A helical surface rich in lysine and arginine poses a double chemical problem. These side chains end in positive charges but have hydrocarbon stems, and here they stood among alanines, leucines and exposed backbone, so a binder had to accommodate polar and nonpolar groups side by side. The target was the UPF0235 protein D6807_05460 from Alphaproteobacteria, and the designs were variants of a 71-residue minibinder.

Target sequence: MTRSSRSSIADDLVEERPDGVRLRLKVTPKASRNRCERLERDAEGVLRLRVAVTAAPEKGKANKAVITLLAKALGLAKGTLAVSTGETGRLKTLDIKGDAVELRRRIQAAIEACGLSKEG

Starting binder sequence: NQEEEEDENGRFTRKDINIMIEMAENIIRNEKSVDAMELGRIIARTIAAESSDPDAMAAVMRLMMLYRAAQ

Backbone model:
């Protein structure tokens, strides 16, 4: 087995912090269903997870839906997740409290399980 | 007044639990990586921590049997 020569998707998507991780998102409100859609790089090369929610874009509603969706997908208590930037915009960051190494692994696994590792 | 579908204290609703059961089952049945299998197990454990409903507990037991069989 050859060693991995590339960083994982989580390395580009996830910022480790002393008390957990920060995850970059792009949120689509008023979608037909709640789902993680795909990974996307912007013009500056910044990788984000695109997340669709049925909730309206009003402050708080879309954020709550994003927290619930990701808490389910990662097996986390909702209270460990919070939107830390972009509360009123589509480009958001999500703080997740916990062990950063374990959370990075869990996020990587969720991305792979959902088939999101293609097309950045 | 808040959405009735979400609990008032940030806990998972019955609908949320059912979605998590489906997610965990799909991961355990369809993924081969050790990390993905571990995610499936973690979701099942979270269901057990968040629900006392006997049907959810039976689902968690079934998920753990699937997990062990896939090892």
């Amino acid at each position: 087995m050859t060693r991995s020569s590339r960083s994982s998707i989580a390395d580009d998507l996830v910022e480790e912090r002393p008390d957990g991780v920060r995850l970059r998102l792009k949120v689509t409100p008023k979608a037909s269903r709640n789902r993680c859609e795909r990974l996307e790089r912007d013009a500056e090369g910044v990788l984000r997870l695109r997340v669709a929610v049925t909730a309206a874009p009003e402050k708080g509603k879309a954020n709550k839906a994003v927290i619930t969706l990701l808490a389910k997908a990662l097996g986390l208590a909702k209270g460990t997740l919070a939107v830390s930037t972009g509360e009123t915009g589509r480009l958001k960051t999500l703080d997740i409290k916990g062990d950063a190494v374990e959370l990075r692994r869990r996020i990587q696994a969720a991305i792979e399980a959902c088939g999101l590792s293609k097309e950045g | 007044n808040q959405e009735e579908e979400e609990d008032e204290n940030g806990r998972f609703t019955r609908k949320d639990i059912n979605i998590m059961i489906e997610m965990a089952e799909n991961i355990i049945r369809n993924e081969k990586s050790v990390d993905a299998m571990e995610l499936g197990r973690i979701i099942a454990r979270t269901i057990a921590a968040e629900s006392s409903d006997p049907d959810a507990m039976a689902a968690v037991m079934r998920l753990m049997m699937l997990y062990r069989a896939a090892q």

All structures were computed, and every verdict on binding was a prediction from a modelled interface, not a measurement.

In the starting model, the binder's N-terminal loop lay near target Lys64, Thr68 and Lys78. Its first helix ran past target Lys72 and Ala73 toward Ala113, while its second helix met target Leu74, Gly75 and the helix bearing Arg105 and Arg106. Each round made one replacement in the best design so far and was judged against that design.

## Round 1: p.Asp16Gln

With p.Asp16Gln, the design was far less likely to bind, by the model. Asp16, in the binder's first helix, had rested against target Lys72 and formed salt bridges with Lys72 and Lys78. Glutamine can form hydrogen bonds but carries no charge, which may explain why the variant could not be placed reliably on the target. Aspartate was retained.

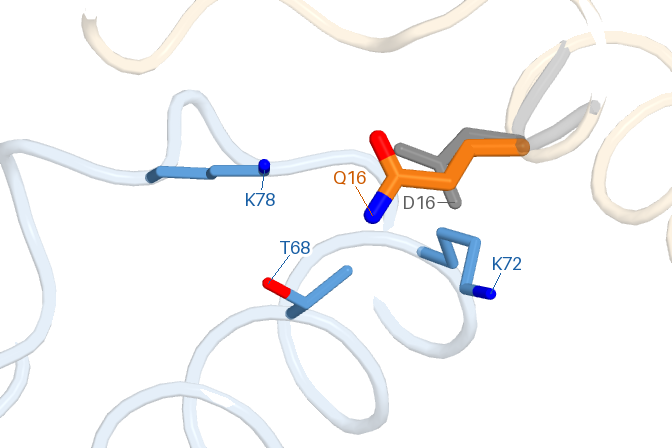
The p.Asp16Gln variant laid onto the earlier pose near target Thr68, Lys72 and Lys78, with the old side chain gray, the new one orange and target residues blue. Each close-up shows one of several predicted models, with close polar atoms joined by dashes; the text counts only contacts that most of the models share.

## Round 2: p.Ile19Val

The replacement p.Ile19Val was predicted to be harmless. Isoleucine at this first-helix position leaned on target Lys72, and the smaller valine did likewise, suggesting that the extra carbon contributed little. The starting design remained the best so far.

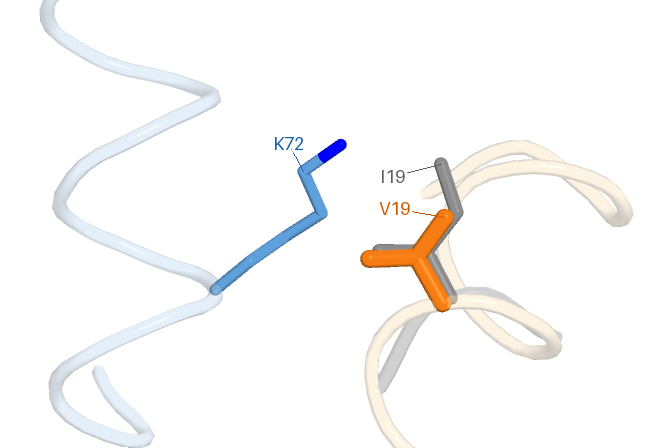
The site of p.Ile19Val, with target Lys72.

## Round 3: p.Ser33Arg

After p.Ser33Arg, the modelled interaction became much weaker. Ser33, in the loop between the binder's first and second helices, had only grazed target Glu112. Although arginine might have paired with that glutamate, no dependable binding arrangement emerged. The faint original contact did not explain the loss, and serine stayed.

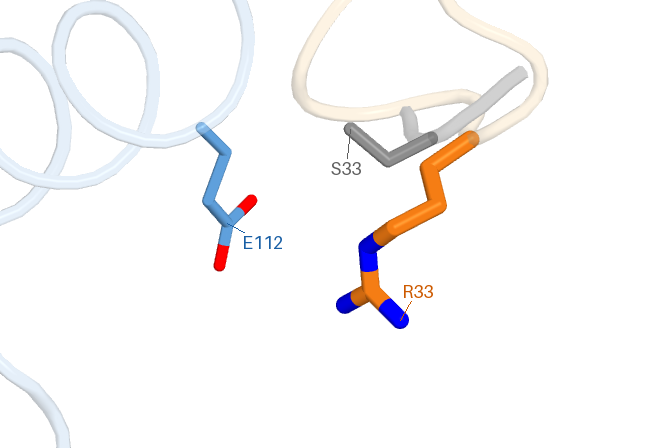
The p.Ser33Arg variant laid onto the earlier pose, beside target Glu112.

## Round 4: p.Ile42Ala

Introducing p.Ile42Ala made the design more likely to bind, by the model. Ile42, in the second helix, had pressed against target Arg106, whereas alanine only brushed Arg106 and Gly75. Meanwhile, the binder's neighbouring Ile43 gained packing against target Gly75. Removing a branched side chain may have let the helix settle more closely on the target loop. Ala42 was carried forward.

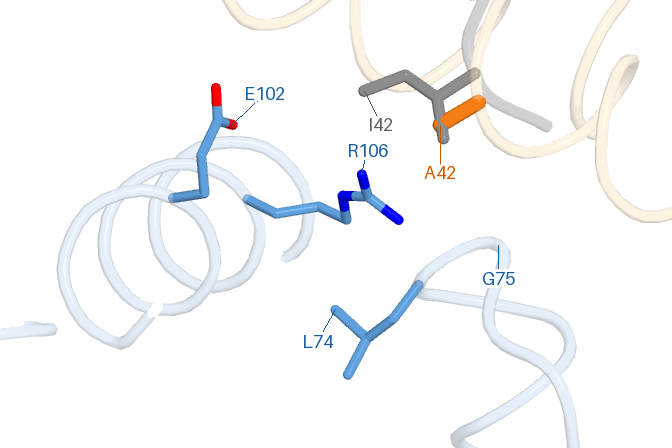
The site of p.Ile42Ala, with target Leu74, Gly75, Glu102 and Arg106.

## Round 5: p.Met23Lys

The replacement p.Met23Lys was predicted to be very harmful. Met23, in the first helix, had covered target Lys72 and Ala73, and the variant had no trustworthy placement. Lysine is similarly long and flexible, but it probably brought an unwelcome positive charge into a nonpolar contact beside another lysine. Methionine was kept.

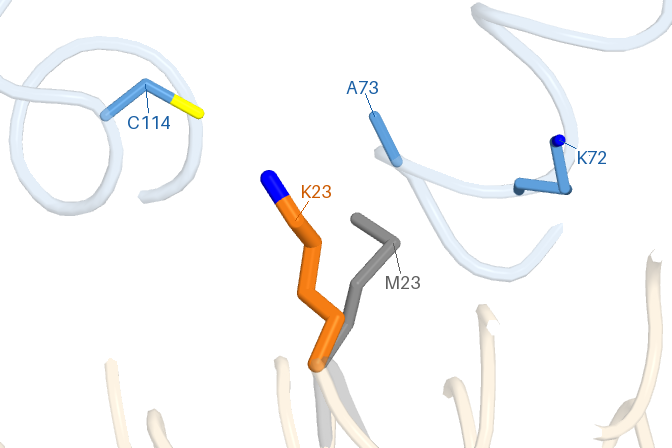
The p.Met23Lys variant laid onto the earlier pose, with target Lys72, Ala73 and Cys114.

## Round 6: p.Glu8Tyr

With p.Glu8Tyr, the modelled interaction weakened sharply. Glu8, in the binder's N-terminal loop, had made only glancing contact with target Lys64 and Lys78, and the variant's position on the target was uncertain. A bulky ring may have disturbed the loop, although the contacts did not establish a cause. The replacement was dropped.

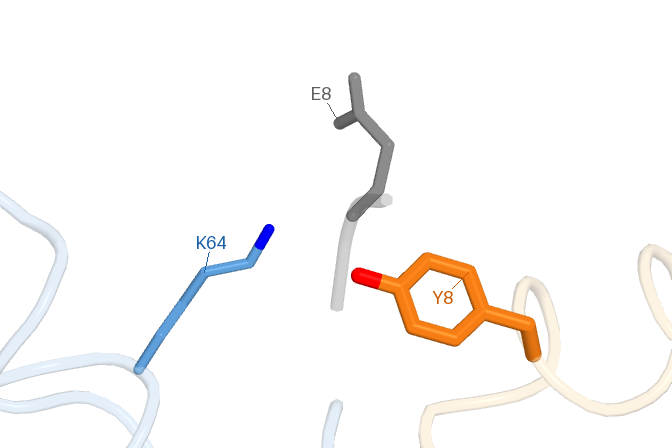
The p.Glu8Tyr variant superimposed on the earlier pose, near target Lys64.

## Round 7: p.Asp16Gln

Applied to the Ala42 design, p.Asp16Gln was predicted to be severely harmful. Here the binder's Asp16 had packed and paired with target Lys72, without the earlier bridge to Lys78. Glutamine again gave no reliable complex and was rejected, suggesting that the charge mattered even when Lys72 was its only partner.

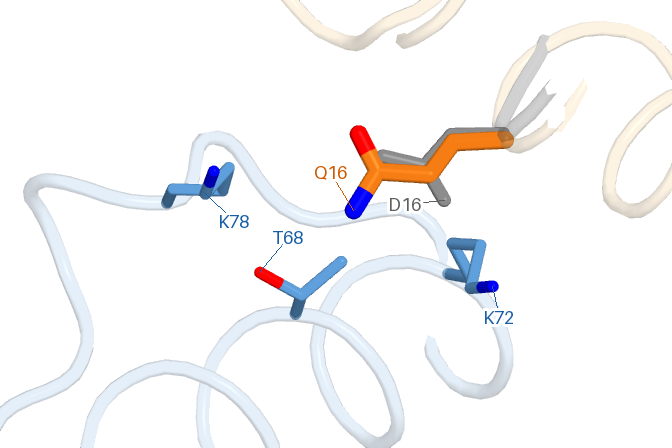
The p.Asp16Gln variant laid onto the earlier pose, with target Thr68, Lys72 and Lys78.

## Round 8: p.Glu50Ile

The p.Glu50Ile variant was much less likely to bind, by the model. Glu50, in the second helix, had scarcely reached target Ala77, and isoleucine left the binding geometry unresolved. Losing a negative charge near a basic surface may have contributed, but the direct contact offered no explanation. Glutamate stayed.

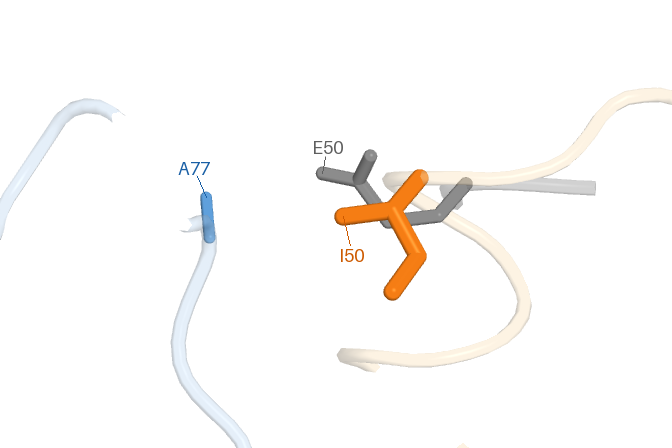
The p.Glu50Ile variant superimposed on the earlier pose, beside target Ala77.

## Round 9: p.Asp7Glu

Following p.Asp7Glu, the modelled interaction became far weaker. Asp7, in the N-terminal loop, had no persistent target contact, yet lengthening it by a methylene group left no convincing complex. Because the charge was unchanged, an effect on loop shape was plausible, though the contacts could not show it. Aspartate was retained.

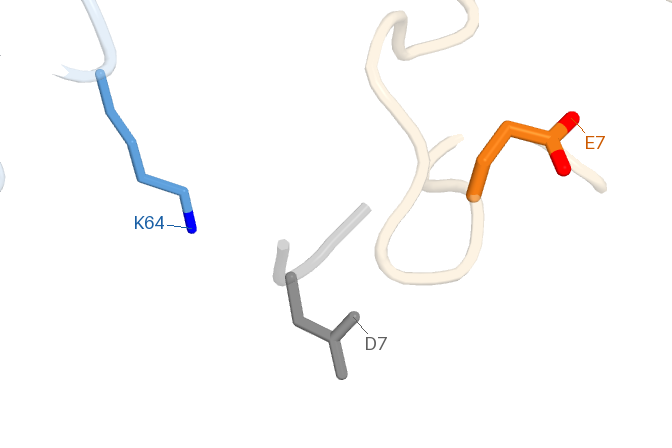
The p.Asp7Glu variant laid onto the earlier pose, near target Lys64.

## Round 10: p.Phe12Glu

The replacement p.Phe12Glu was predicted to do great harm. From the N-terminal loop, Phe12 had nestled against target Thr68, Ala71, Lys72 and Lys78. The glutamate variant could not be positioned with confidence and was set aside. Despite the nearby positive charges, this spot apparently needed a broad nonpolar surface against the methyl groups and lysine stems.

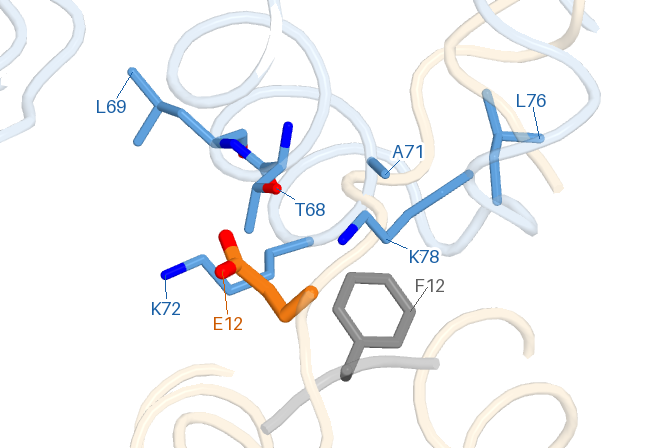
The p.Phe12Glu variant laid onto the earlier pose, among target Thr68, Leu69, Ala71, Lys72, Leu76 and Lys78.

## Round 11: p.Ile43Leu

With p.Ile43Leu, binding became far less likely, by the model. Both isomers packed against target Gly75 from the second helix, but in the leucine variant the binder's Met23 lost its packing against target Lys72. Moving the side chain's branch point may have altered how the binder's helices fitted together, with consequences elsewhere in the interface. Isoleucine was kept.

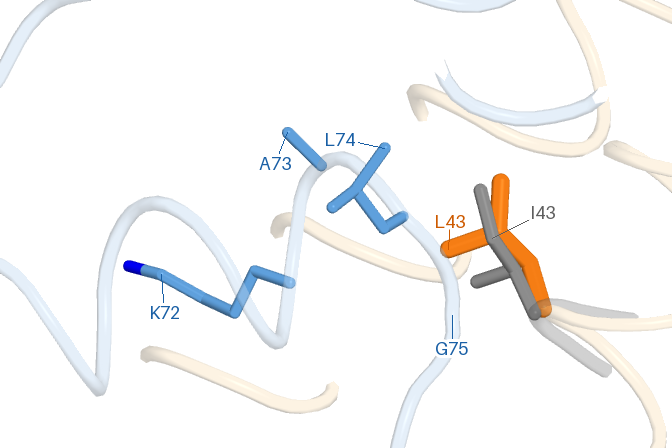
The site of p.Ile43Leu, with target Lys72, Ala73, Leu74 and Gly75.

## Round 12: p.Ile27Val

After p.Ile27Val, the modelled interaction was about as strong as before. Ile27, late in the first helix, had rested on target Ala113, which the shorter valine only skimmed. Close packing there seemed to matter little, but valine offered no advantage and was not adopted.

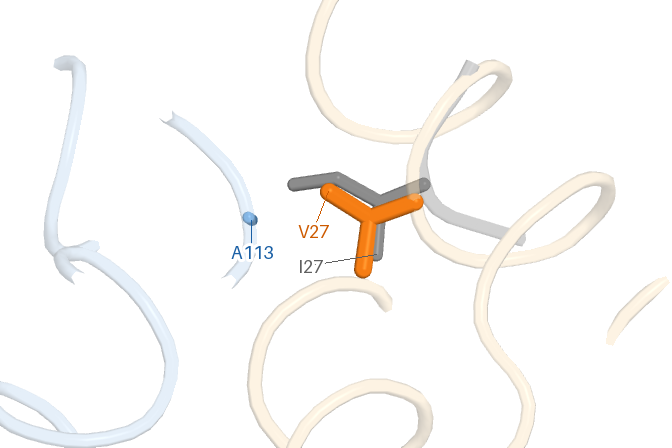
The site of p.Ile27Val, beside target Ala113.

## Round 13: p.Ile19Glu

The replacement p.Ile19Glu was predicted to be helpful. In the best design so far, Ile19 made only marginal contact with target Lys72, whereas glutamate formed a salt bridge with it. Lying about a helical turn from the binder's Asp16, the new carboxylate could engage the same lysine. Charge pairing apparently offered more here than the nonpolar surface of isoleucine or valine. Glu19 was carried forward alongside Ala42.

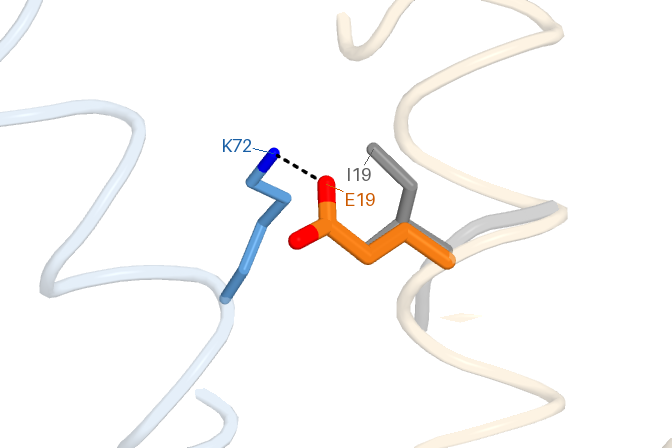
The site of p.Ile19Glu, with target Lys72.

## Round 14: p.Met23Ile

The p.Met23Ile variant was about equally likely to bind, by the model. Isoleucine preserved this first-helix position's packing against target Lys72 but gave up that against Ala73. Set beside the lysine result, this suggested that nonpolar character mattered more than exact shape. With nothing gained, methionine remained.

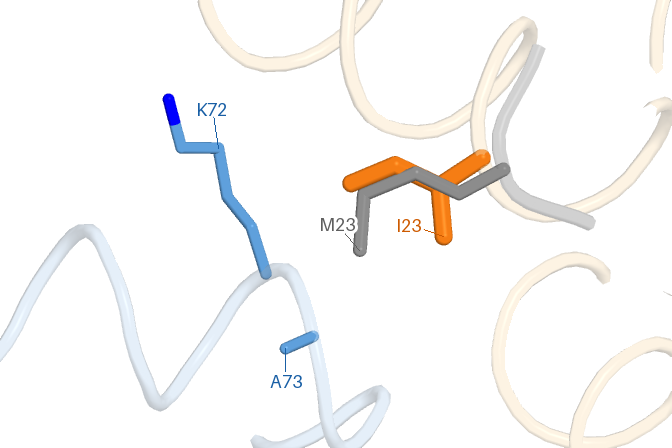
The site of p.Met23Ile, with target Lys72 and Ala73.

## Round 15: p.Asp16Gln

When p.Asp16Gln was made in the design bearing Glu19 and Ala42, the modelled interaction became much weaker. Aspartate's packing and salt bridge with target Lys72 gave way to a glutamine with no lasting target contact. The binder shifted, its Phe12 losing target Thr68 and its Ile27 losing target Ala113. Glu19 seemingly could not stand in for Asp16, which was retained.

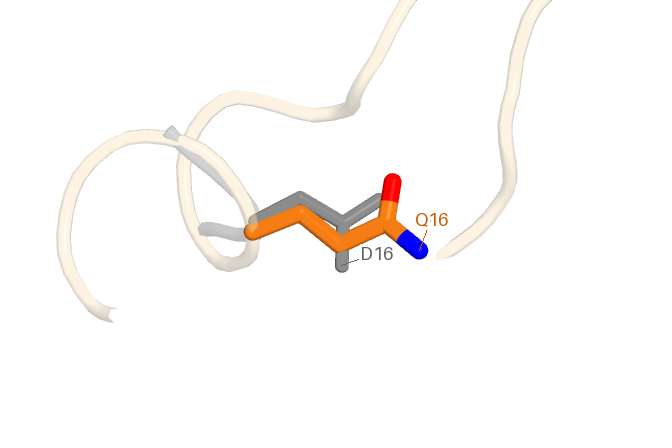
The site of p.Asp16Gln, with the old binder laid onto the new pose and no target residue near enough to draw.

## Round 16: p.Glu8Gln

The replacement p.Glu8Gln was predicted to be harmless. The binder's Glu8 had lightly touched target Lys64, and glutamine made no consistent contact. The charge at this loop position thus appeared dispensable, at least in this design, pointing to size or aromatic character as tyrosine's likelier drawback. The best design so far was unchanged.

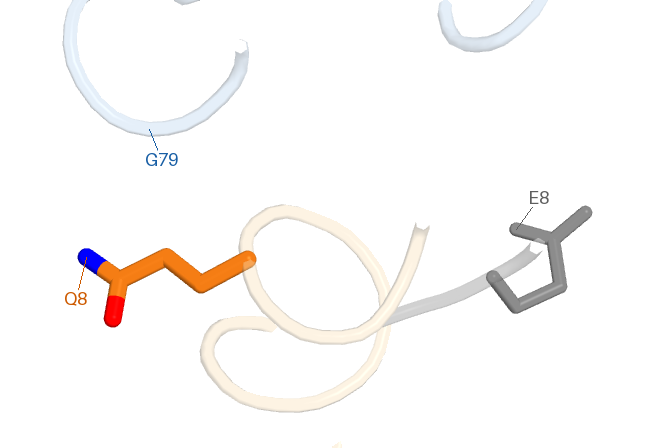
The site of p.Glu8Gln near target Gly79, with the old binder laid onto the new pose.

## Round 17: p.Asp16Met

Introducing p.Asp16Met left the design far less likely to bind, by the model. The binder's Asp16 had both packed against target Lys72 and paired with its charge. Methionine could in principle supply the packing alone, yet it produced no credible complex, again implicating the salt bridge. It was discarded.

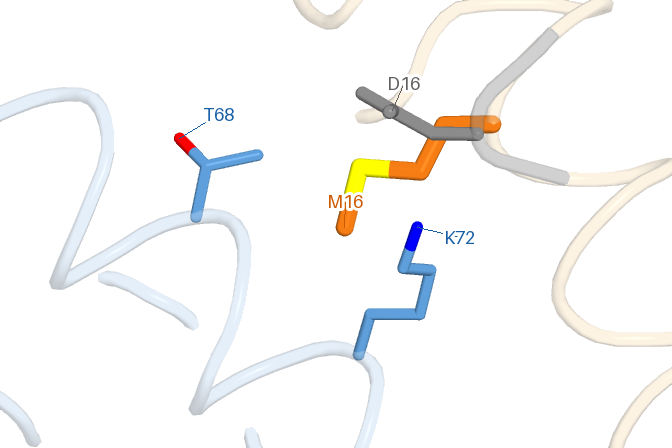
The site of p.Asp16Met, with target Thr68 and Lys72.

## Round 18: p.Phe12Ser

With p.Phe12Ser, the modelled interaction weakened greatly. The binder's phenylalanine had spanned target Thr68, Ala71, Lys72 and Lys78, while the serine variant had no well-defined placement. Since a small neutral side chain fared poorly, as glutamate had, loss of the ring's packing was the simplest shared explanation. Phe12 stayed.

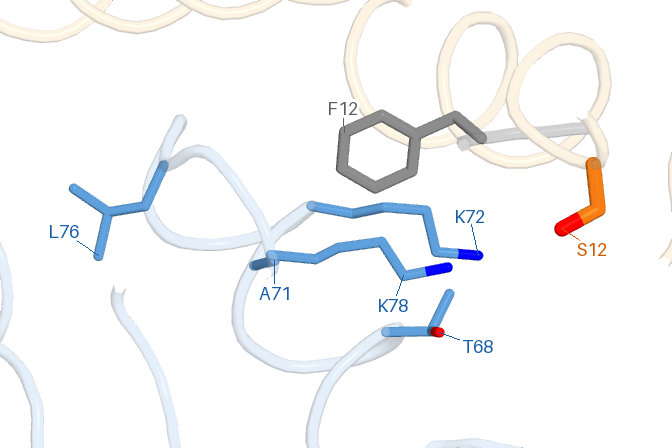
The p.Phe12Ser variant laid onto the earlier pose, among target Thr68, Ala71, Lys72, Leu76 and Lys78.

## Round 19: p.Asp16Phe

The replacement p.Asp16Phe was predicted to be highly harmful. An aromatic ring can attract a lysine's charge, but exchanging the aspartate that bridged to target Lys72 for phenylalanine yielded no reliable binding mode. Polar, aliphatic and aromatic substitutes had all fared badly here, most plausibly because each lacked the carboxylate. Aspartate was kept.

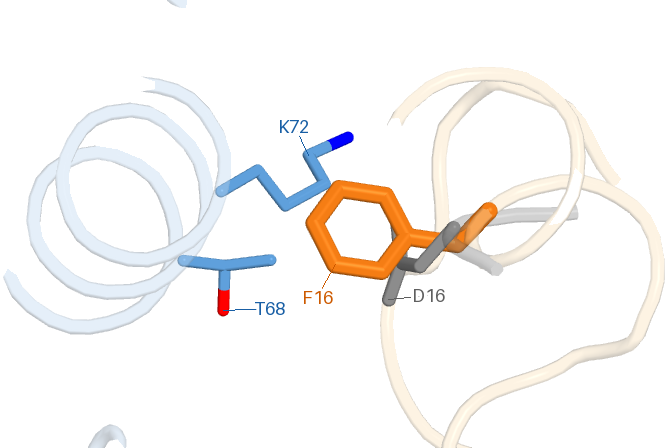
The p.Asp16Phe variant laid onto the earlier pose, with target Thr68 and Lys72.

## The resulting design

The best design overall carried p.Ile19Glu and p.Ile42Ala. By the model, it was far more likely to bind than the starting design, and its interface was predicted with confidence.

Final binder sequence: NQEEEEDENGRFTRKDINEMIEMAENIIRNEKSVDAMELGRAIARTIAAESSDPDAMAAVMRLMMLYRAAQ

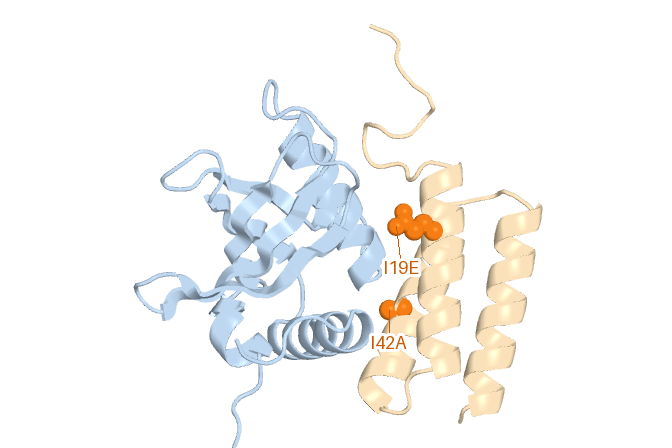
The whole final complex, with the target pale blue, the binder pale orange and the side chains that differ from the start as orange spheres.

The predictions favored a binder that met both the charge and the hydrocarbon stem of target Lys72. Acidic side chains at binder positions 16 and 19 supplied the salt bridges, while the ring of Phe12 and a nonpolar residue at position 23, methionine or isoleucine, supplied packing. Near target Gly75, they favored a small residue at binder position 42 and isoleucine over leucine at position 43. Position 27, facing target Ala113, accepted isoleucine or valine.

Other contacts were present but never varied. Binder Met20 lay against target Lys72, and binder Leu39 against target Leu74, Arg106, Ala109 and Ala110. Hydrogen bonds involving backbone linked binder Thr46 to target Gly75 and binder Arg11 to target Lys78.

The clearest things to avoid, according to the predictions, were neutralizing Asp16, trading Phe12 for a small or acidic polar residue, and placing a positive charge at position 23. They also disfavored glutamate at binder position 7, where aspartate made a backbone hydrogen bond with target Lys78 in the final model, as well as tyrosine at 8, arginine at 33 and isoleucine at 50. Even at the margins of this interface, sparse contact did not mean that any side chain would serve.